# Minibinder design review: ESAT-6-like protein

The target is an ESAT-6-like protein from Thermomonosporaceae.

Target sequence: MAPQSAVDRAAMAQAAQDIEQSANAIRGMQNQLASAKDQLRSHWEGDASMAFEAVFNRFNEDFSRVLKALDGMHESLVQTRITYEAREEAAQQSVNRVQALLNG

Starting binder sequence: MSDEEQLEKYAKEISEDVDLAIDILENVDYDDEEDLKKGEKAADLLVDSAKNVMKYLAKFVSSESKEDLKEKIKKAKEVREKIRKRIEELIS

Co-folded model of the target and the binder:
Amino acid sequence: MAPQSAVDRAAMAQAAQDIEQSANAIRGMQNQLASAKDQLRSHWEGDASMAFEAVFNRFNEDFSRVLKALDGMHESLVQTRITYEAREEAAQQSVNRVQALLNG
Amino acid sequence: MSDEEQLEKYAKEISEDVDLAIDILENVDYDDEEDLKKGEKAADLLVDSAKNVMKYLAKFVSSESKEDLKEKIKKAKEVREKIRKRIEELIS
């Protein structure tokens, strides 16, 4: 039996939610950057406009790398939960088998 | 490299890019009020982006990286303030 499995499941669910929230926020920032860049590009000339575009391009690249890392963390957590759930199921099957032997 | 080590690395790269953005904004020749207003918008976005990175990545990175980003946010706010003052001087 896994006596703290409810706490472990709650902690894993919270971690997955935190990662999803951060990834969604960063995707939102990429969308805001793309929108701002498109709006300014149609009327944009000069050195300040070039600096602004450079800032947007660099942040967009950085955010894409962060998103890849967050996706990797989320996938690892999903695999851990699947493994934990399989171990929980196997443990319950072992308990059920012992129970059947004692009753039978 | 673990995903946590990658996030730490990328947080450092974002911090370095904030420094580069500050340098760009400080060294652009602002020819008129419109250039200054565009610079202010870029500085606003820089500050907002850096603050959001802090807010959403802080739980995944070291205290050292968090303190470094706080310093960069402060510097970005200073650049934004300098641009705002130049705009005020032009319209006064």

All structures and binding outcomes here are computed predictions, untested by experiment.

## L7G

L7, in the binder's first helix, rests against target V66, A69, L70 and M73. For the L7G mutant, predicted affinity declines sharply from the starting design, which serves as the reference until a mutant outperforms it. No reliable complex emerges. Glycine probably empties a hydrophobic contact and may also loosen the helix.

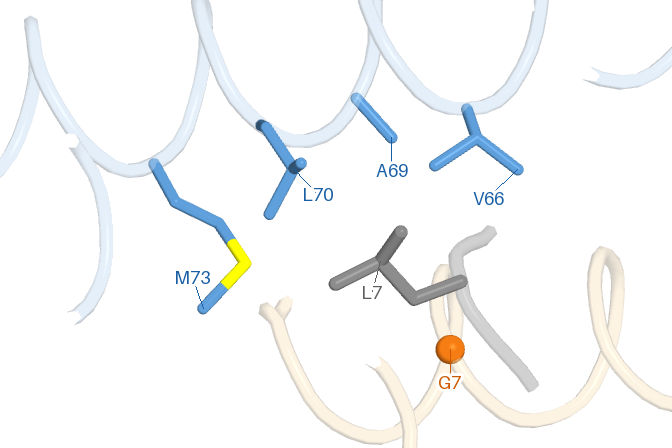
L7G overlaid on the reference pose, with the old side chain gray, the new residue orange and target V66, A69, L70 and M73 blue. Throughout, dashed lines are the polar contacts of just the one model drawn; some don't hold up in repeat predictions, and the text doesn't count them.

## L7S

Serine replaces the same leucine beside target V66, A69, L70 and M73. Against the reference, L7S is predicted to lose heavily on binding. Its placement is uncertain. Serine is less flexible than glycine, so the shared loss points toward the missing nonpolar bulk.

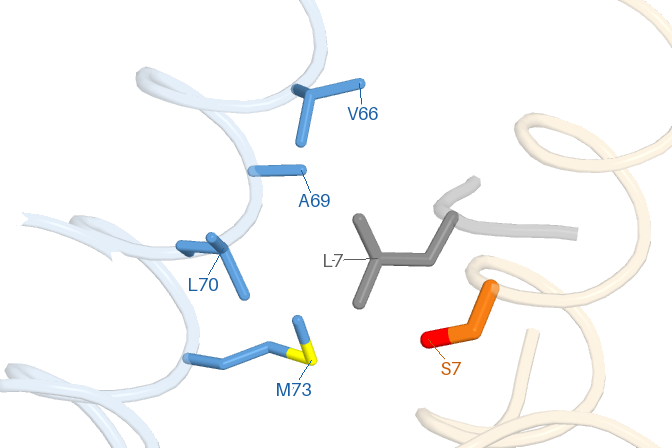
L7S with target V66, A69, L70 and M73.

## Y56L

Y56, in the binder's second helix, lies against target S22 and A25 and makes a backbone hydrogen bond with S22. For predicted binding, Y56L is detrimental. The mutant has no dependable pose. Leucine's branched shape may fit less well than a flat ring, though no contacts confirm this.

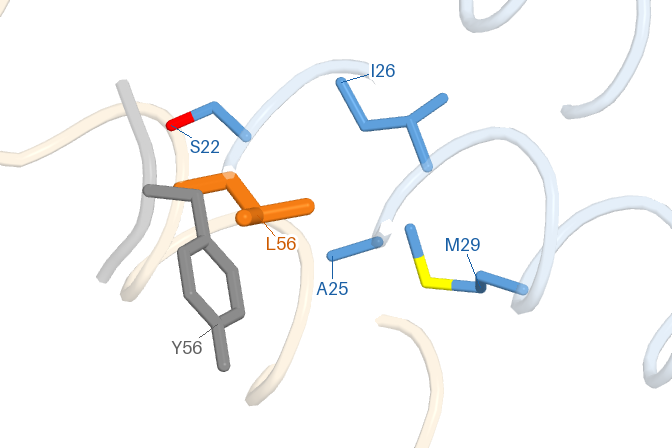
Y56L with target S22, A25, I26 and M29.

## V28M

V28 sits in the loop after the binder's first helix and touches target A48. I'd call V28M a loser for predicted binding. With no convincing bound arrangement, the cause is unclear, but a longer side chain may be hard to accommodate here.

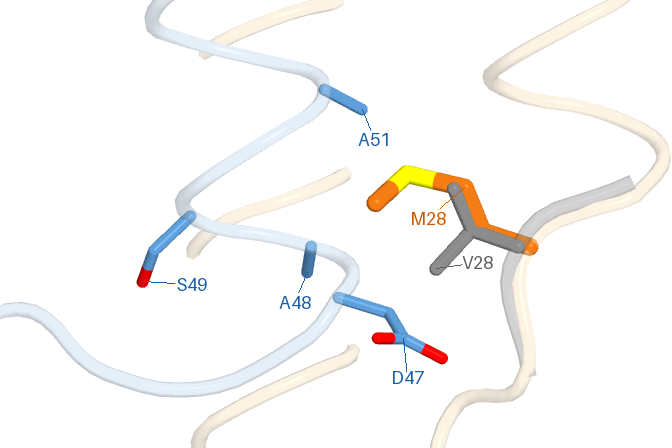
V28M overlaid on the reference pose, with target D47, A48, S49 and A51.

## A21M

A21, in the binder's first helix, only grazes target V55. The A21M replacement leaves predicted affinity about the same and is not kept. Methionine reaches target F52, V55, F56 and F59. Binder I14 and D17 also gain contacts, while binder L46 loses target F59, so the rearrangement may offset the added packing.

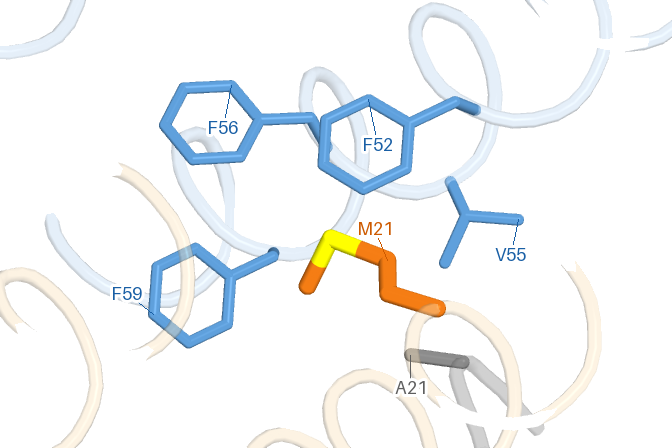
A21M with target F52, V55, F56 and F59.

## L7K

Lysine replaces the binder leucine that meets target V66, A69, L70 and M73. For L7K, computed affinity falls steeply. The binder cannot be placed reliably. Lysine is long but brings a charge to a nonpolar patch, and together with glycine and serine it suggests that the site needs hydrophobic bulk.

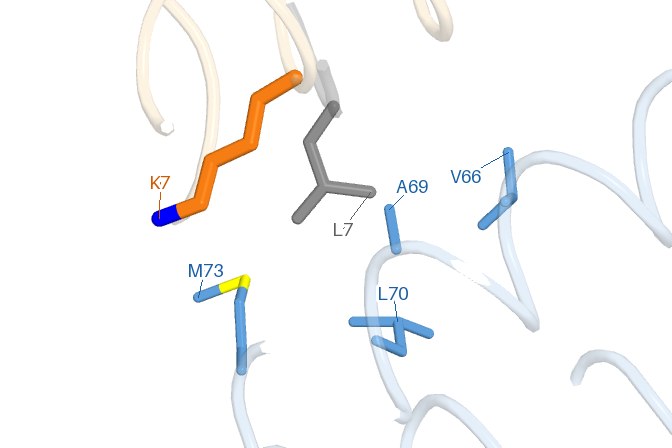
L7K overlaid on the reference pose, with target V66, A69, L70 and M73.

## D17V

D17, in the binder's first helix, touches target R58 and F59, forming a salt bridge with R58 while lying near the like-charged target D62. Against the reference, D17V is expected to lose by a wide margin. No trustworthy pose results. The salt bridge probably matters more than any repulsion from D62.

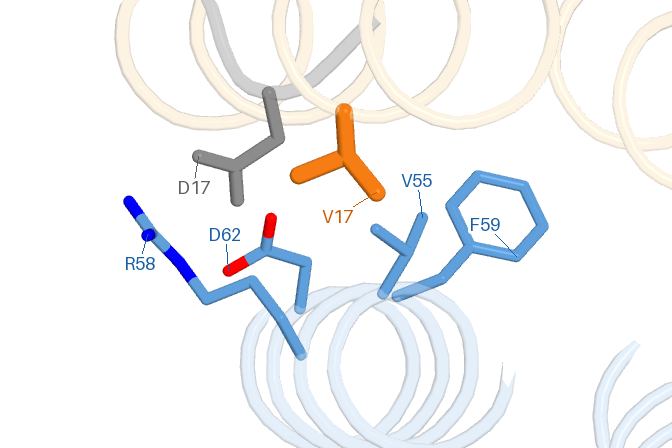
D17V with target V55, R58, F59 and D62.

## D3N

D3, near the start of the binder's first helix, contacts target G72 and M73 and hydrogen-bonds to the M73 backbone. For predicted binding, D3N is beneficial, and this mutant becomes the reference. Asparagine still touches both residues but lacks the hydrogen bond, while binder L57 picks up target I26. A neutral amide may be easier to bury than a carboxylate, although the contacts alone do not explain the gain.

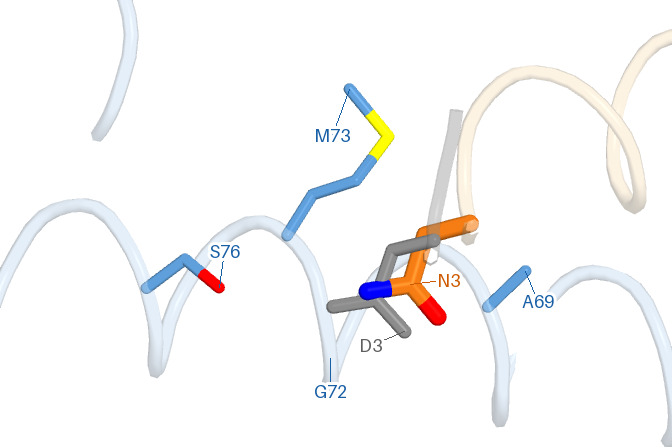
D3N with target A69, G72, M73 and S76.

## D17Y

Tyrosine replaces the binder aspartate that pairs with target R58 and leans on F59. I'd call D17Y a heavy loser for modelled binding. The complex is too uncertain to yield contacts. Both valine and tyrosine remove the negative charge, which strengthens the case for the salt bridge.

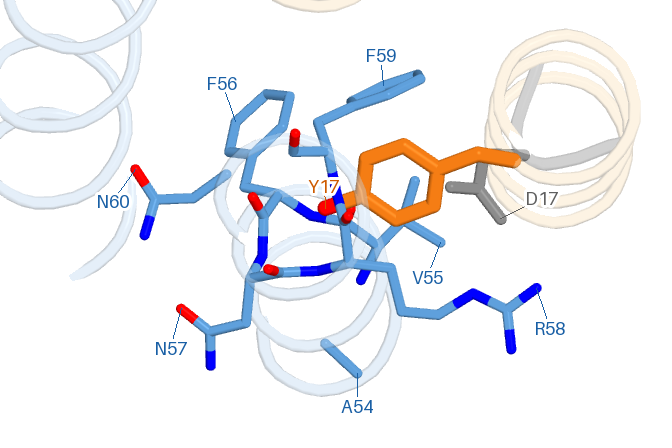
D17Y overlaid on the reference pose, with target A54 through N60, including R58 and F59.

## Y10F

Y10, in the binder's first helix, lies across target R65 and V66. The Y10F replacement severely compromises predicted affinity. Although only a hydroxyl is removed, no credible pose remains. The tyrosine shows no hydrogen bond to the target, so its contacts leave the size of this loss unexplained.

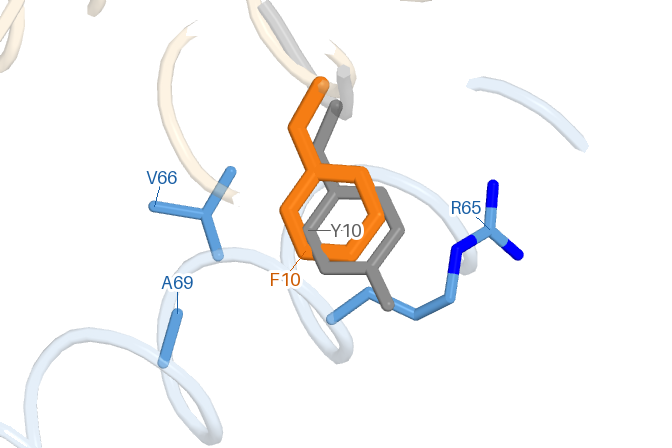
Y10F with target R65, V66 and A69.

## K41I

K41, in the binder's second helix, makes only glancing contact with target L40. For K41I, predicted affinity improves, and the reference becomes D3N+K41I. Isoleucine settles against L40, plausibly a better partner for that leucine than a charged side chain. The gain comes even though binder K38 loses a hydrogen bond to the target H43 backbone and binder L57 leaves target I26.

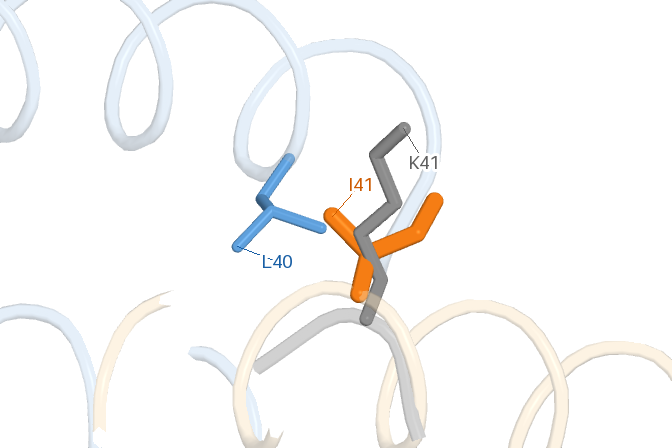
K41I with target L40.

## Y56A

Alanine removes the binder ring that covers target S22 and A25. Against the reference, Y56A likely ties on predicted binding, and tyrosine stays. Alanine retains the backbone hydrogen bond and touches target S22 and I26. Distant contacts shift both ways: binder L20 gains target V55, for example, while binder I41 loses target L40. The ring appears dispensable, so leucine's earlier loss may reflect its own fit in the starting design.

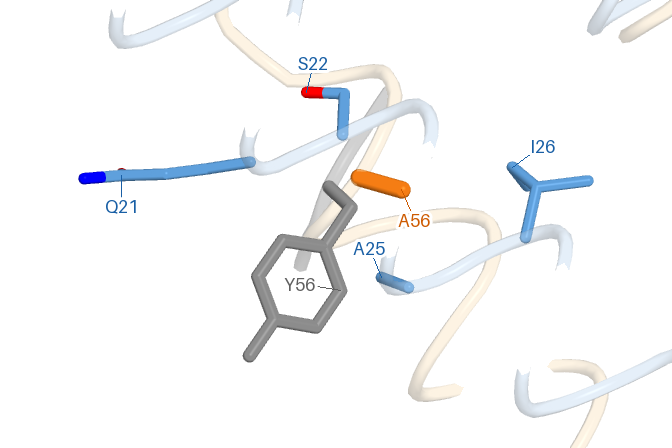
Y56A with target Q21, S22, A25 and I26.

## I24L

I24, late in the binder's first helix, nestles among target A48, A51, F52 and V55. For computed binding, I24L is detrimental. Leucine keeps all of these except A48, and binder N3 loses target A69. Because the two side chains are isomers, the position of the branch probably decides the fit.

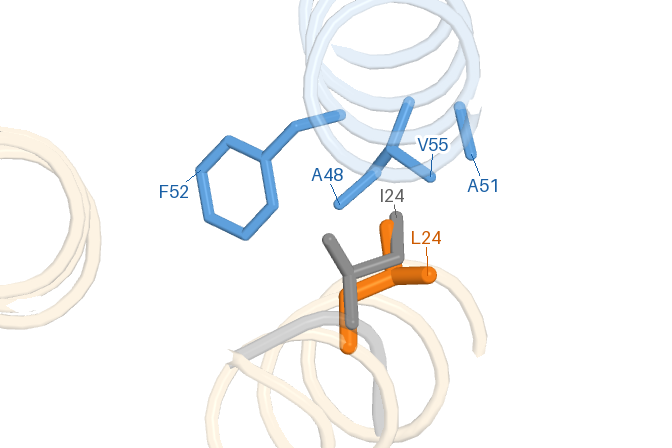
I24L with target A48, A51, F52 and V55.

## Y56E

Glutamate replaces the binder tyrosine beside target S22 and A25. I'd call Y56E a major loser for predicted binding. It still touches both residues and hydrogen-bonds to S22, but among other shifts, binder K59 stops packing against target D18. Since alanine is tolerated, the added charge is a likelier cause than the missing ring, perhaps through repulsion from D18 or the cost of partial burial.

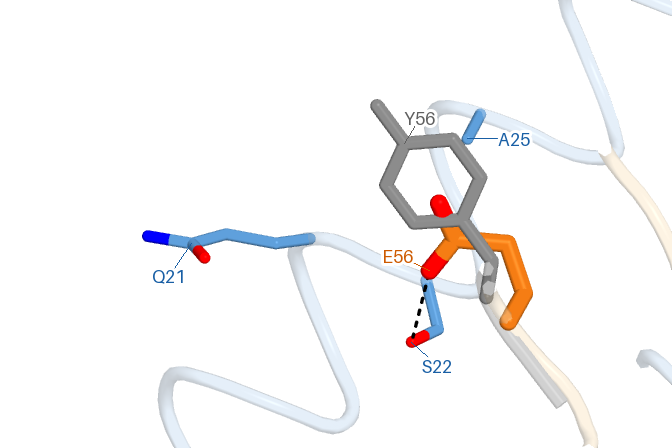
Y56E with target Q21, S22 and A25.

## E4I

E4, early in the binder's first helix, touches target M73. The E4I replacement spares predicted affinity without raising it and is not carried forward. Isoleucine meets the same methionine and nothing new, which suggests that extra hydrophobicity has little to offer here.

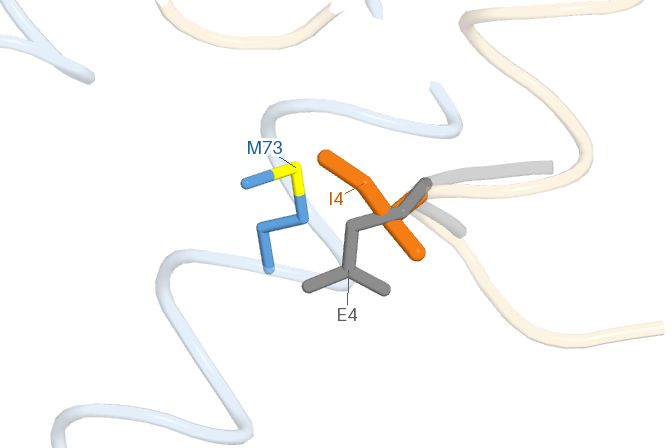
E4I with target M73.

## S49I

S49, in the binder's second helix, scarcely reaches target M29 and L33. For S49I, modelled affinity improves, making D3N+K41I+S49I the reference. Isoleucine packs against target M29, L33 and F59, and binder I41 adds target Q39. The larger nonpolar side chain probably fills space between the target's helices that serine leaves open.

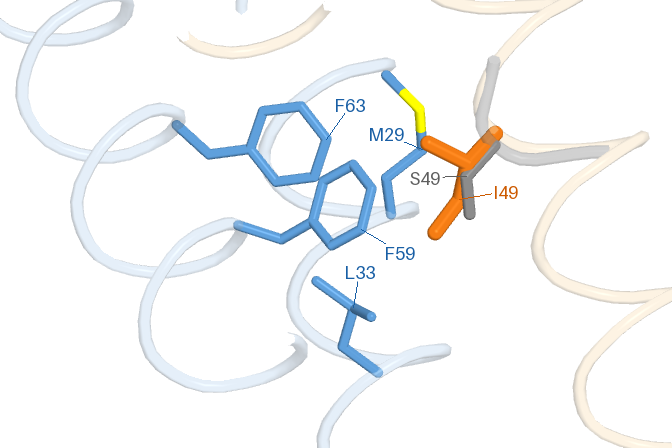
S49I with target M29, L33, F59 and F63.

## E13F

E13, in the binder's first helix, forms a salt bridge with target R65 but sits near the acidic target D62. Against the reference, E13F is predicted to roughly tie, and it is not adopted. Phenylalanine rests on D62, which binder I14 no longer touches, and contacts also shift at binder N3 and I41. New packing and relief from repulsion may balance the lost salt bridge.

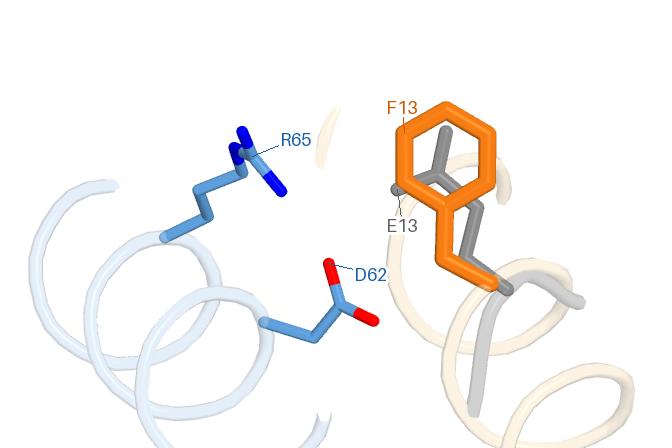
E13F with target D62 and R65.

## D3N+K41I+S49I and what the target favors

The best design is D3N+K41I+S49I, which has a confidently modelled interface and far better predicted binding than the start.

Final binder sequence: MSNEEQLEKYAKEISEDVDLAIDILENVDYDDEEDLKKGEIAADLLVDIAKNVMKYLAKFVSSESKEDLKEKIKKAKEVREKIRKRIEELIS

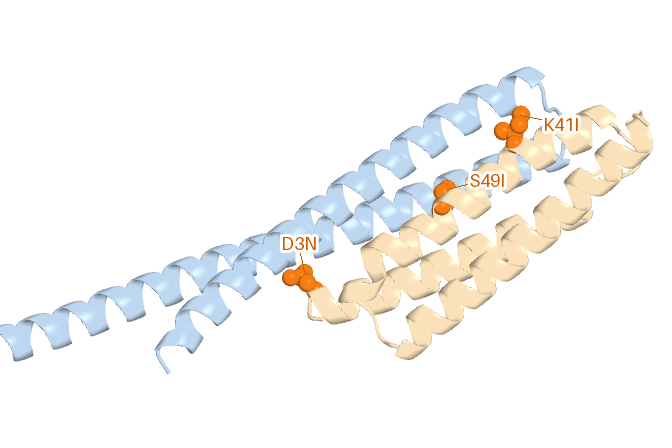
The final complex, with the target pale blue, the binder pale orange and the D3N, K41I and S49I side chains as orange spheres.

The predictions favor two binder helices that cover the target's hydrophobic face. On the first, they favor leucine at 7 against target V66, A69, L70 and M73, tyrosine at 10 over target R65 and V66, aspartate at 17 paired with target R58, and isoleucine at 24 beside target A51, F52 and V55. Neutral asparagine is preferred to aspartate at binder position 3. On the second helix, isoleucines at 41 and 49 turn marginal contacts into packing against target L40 and against target M29, L33 and F59, respectively.

Added hydrophobicity does not always help: the replacements at binder positions 4, 13 and 21 leave predicted binding about level, as does alanine at 56. The predictions argue against small or charged residues at binder position 7, losing the acid at 17, and leucine or glutamate at 56. They also disfavor V28M and even the conservative-looking Y10F and I24L.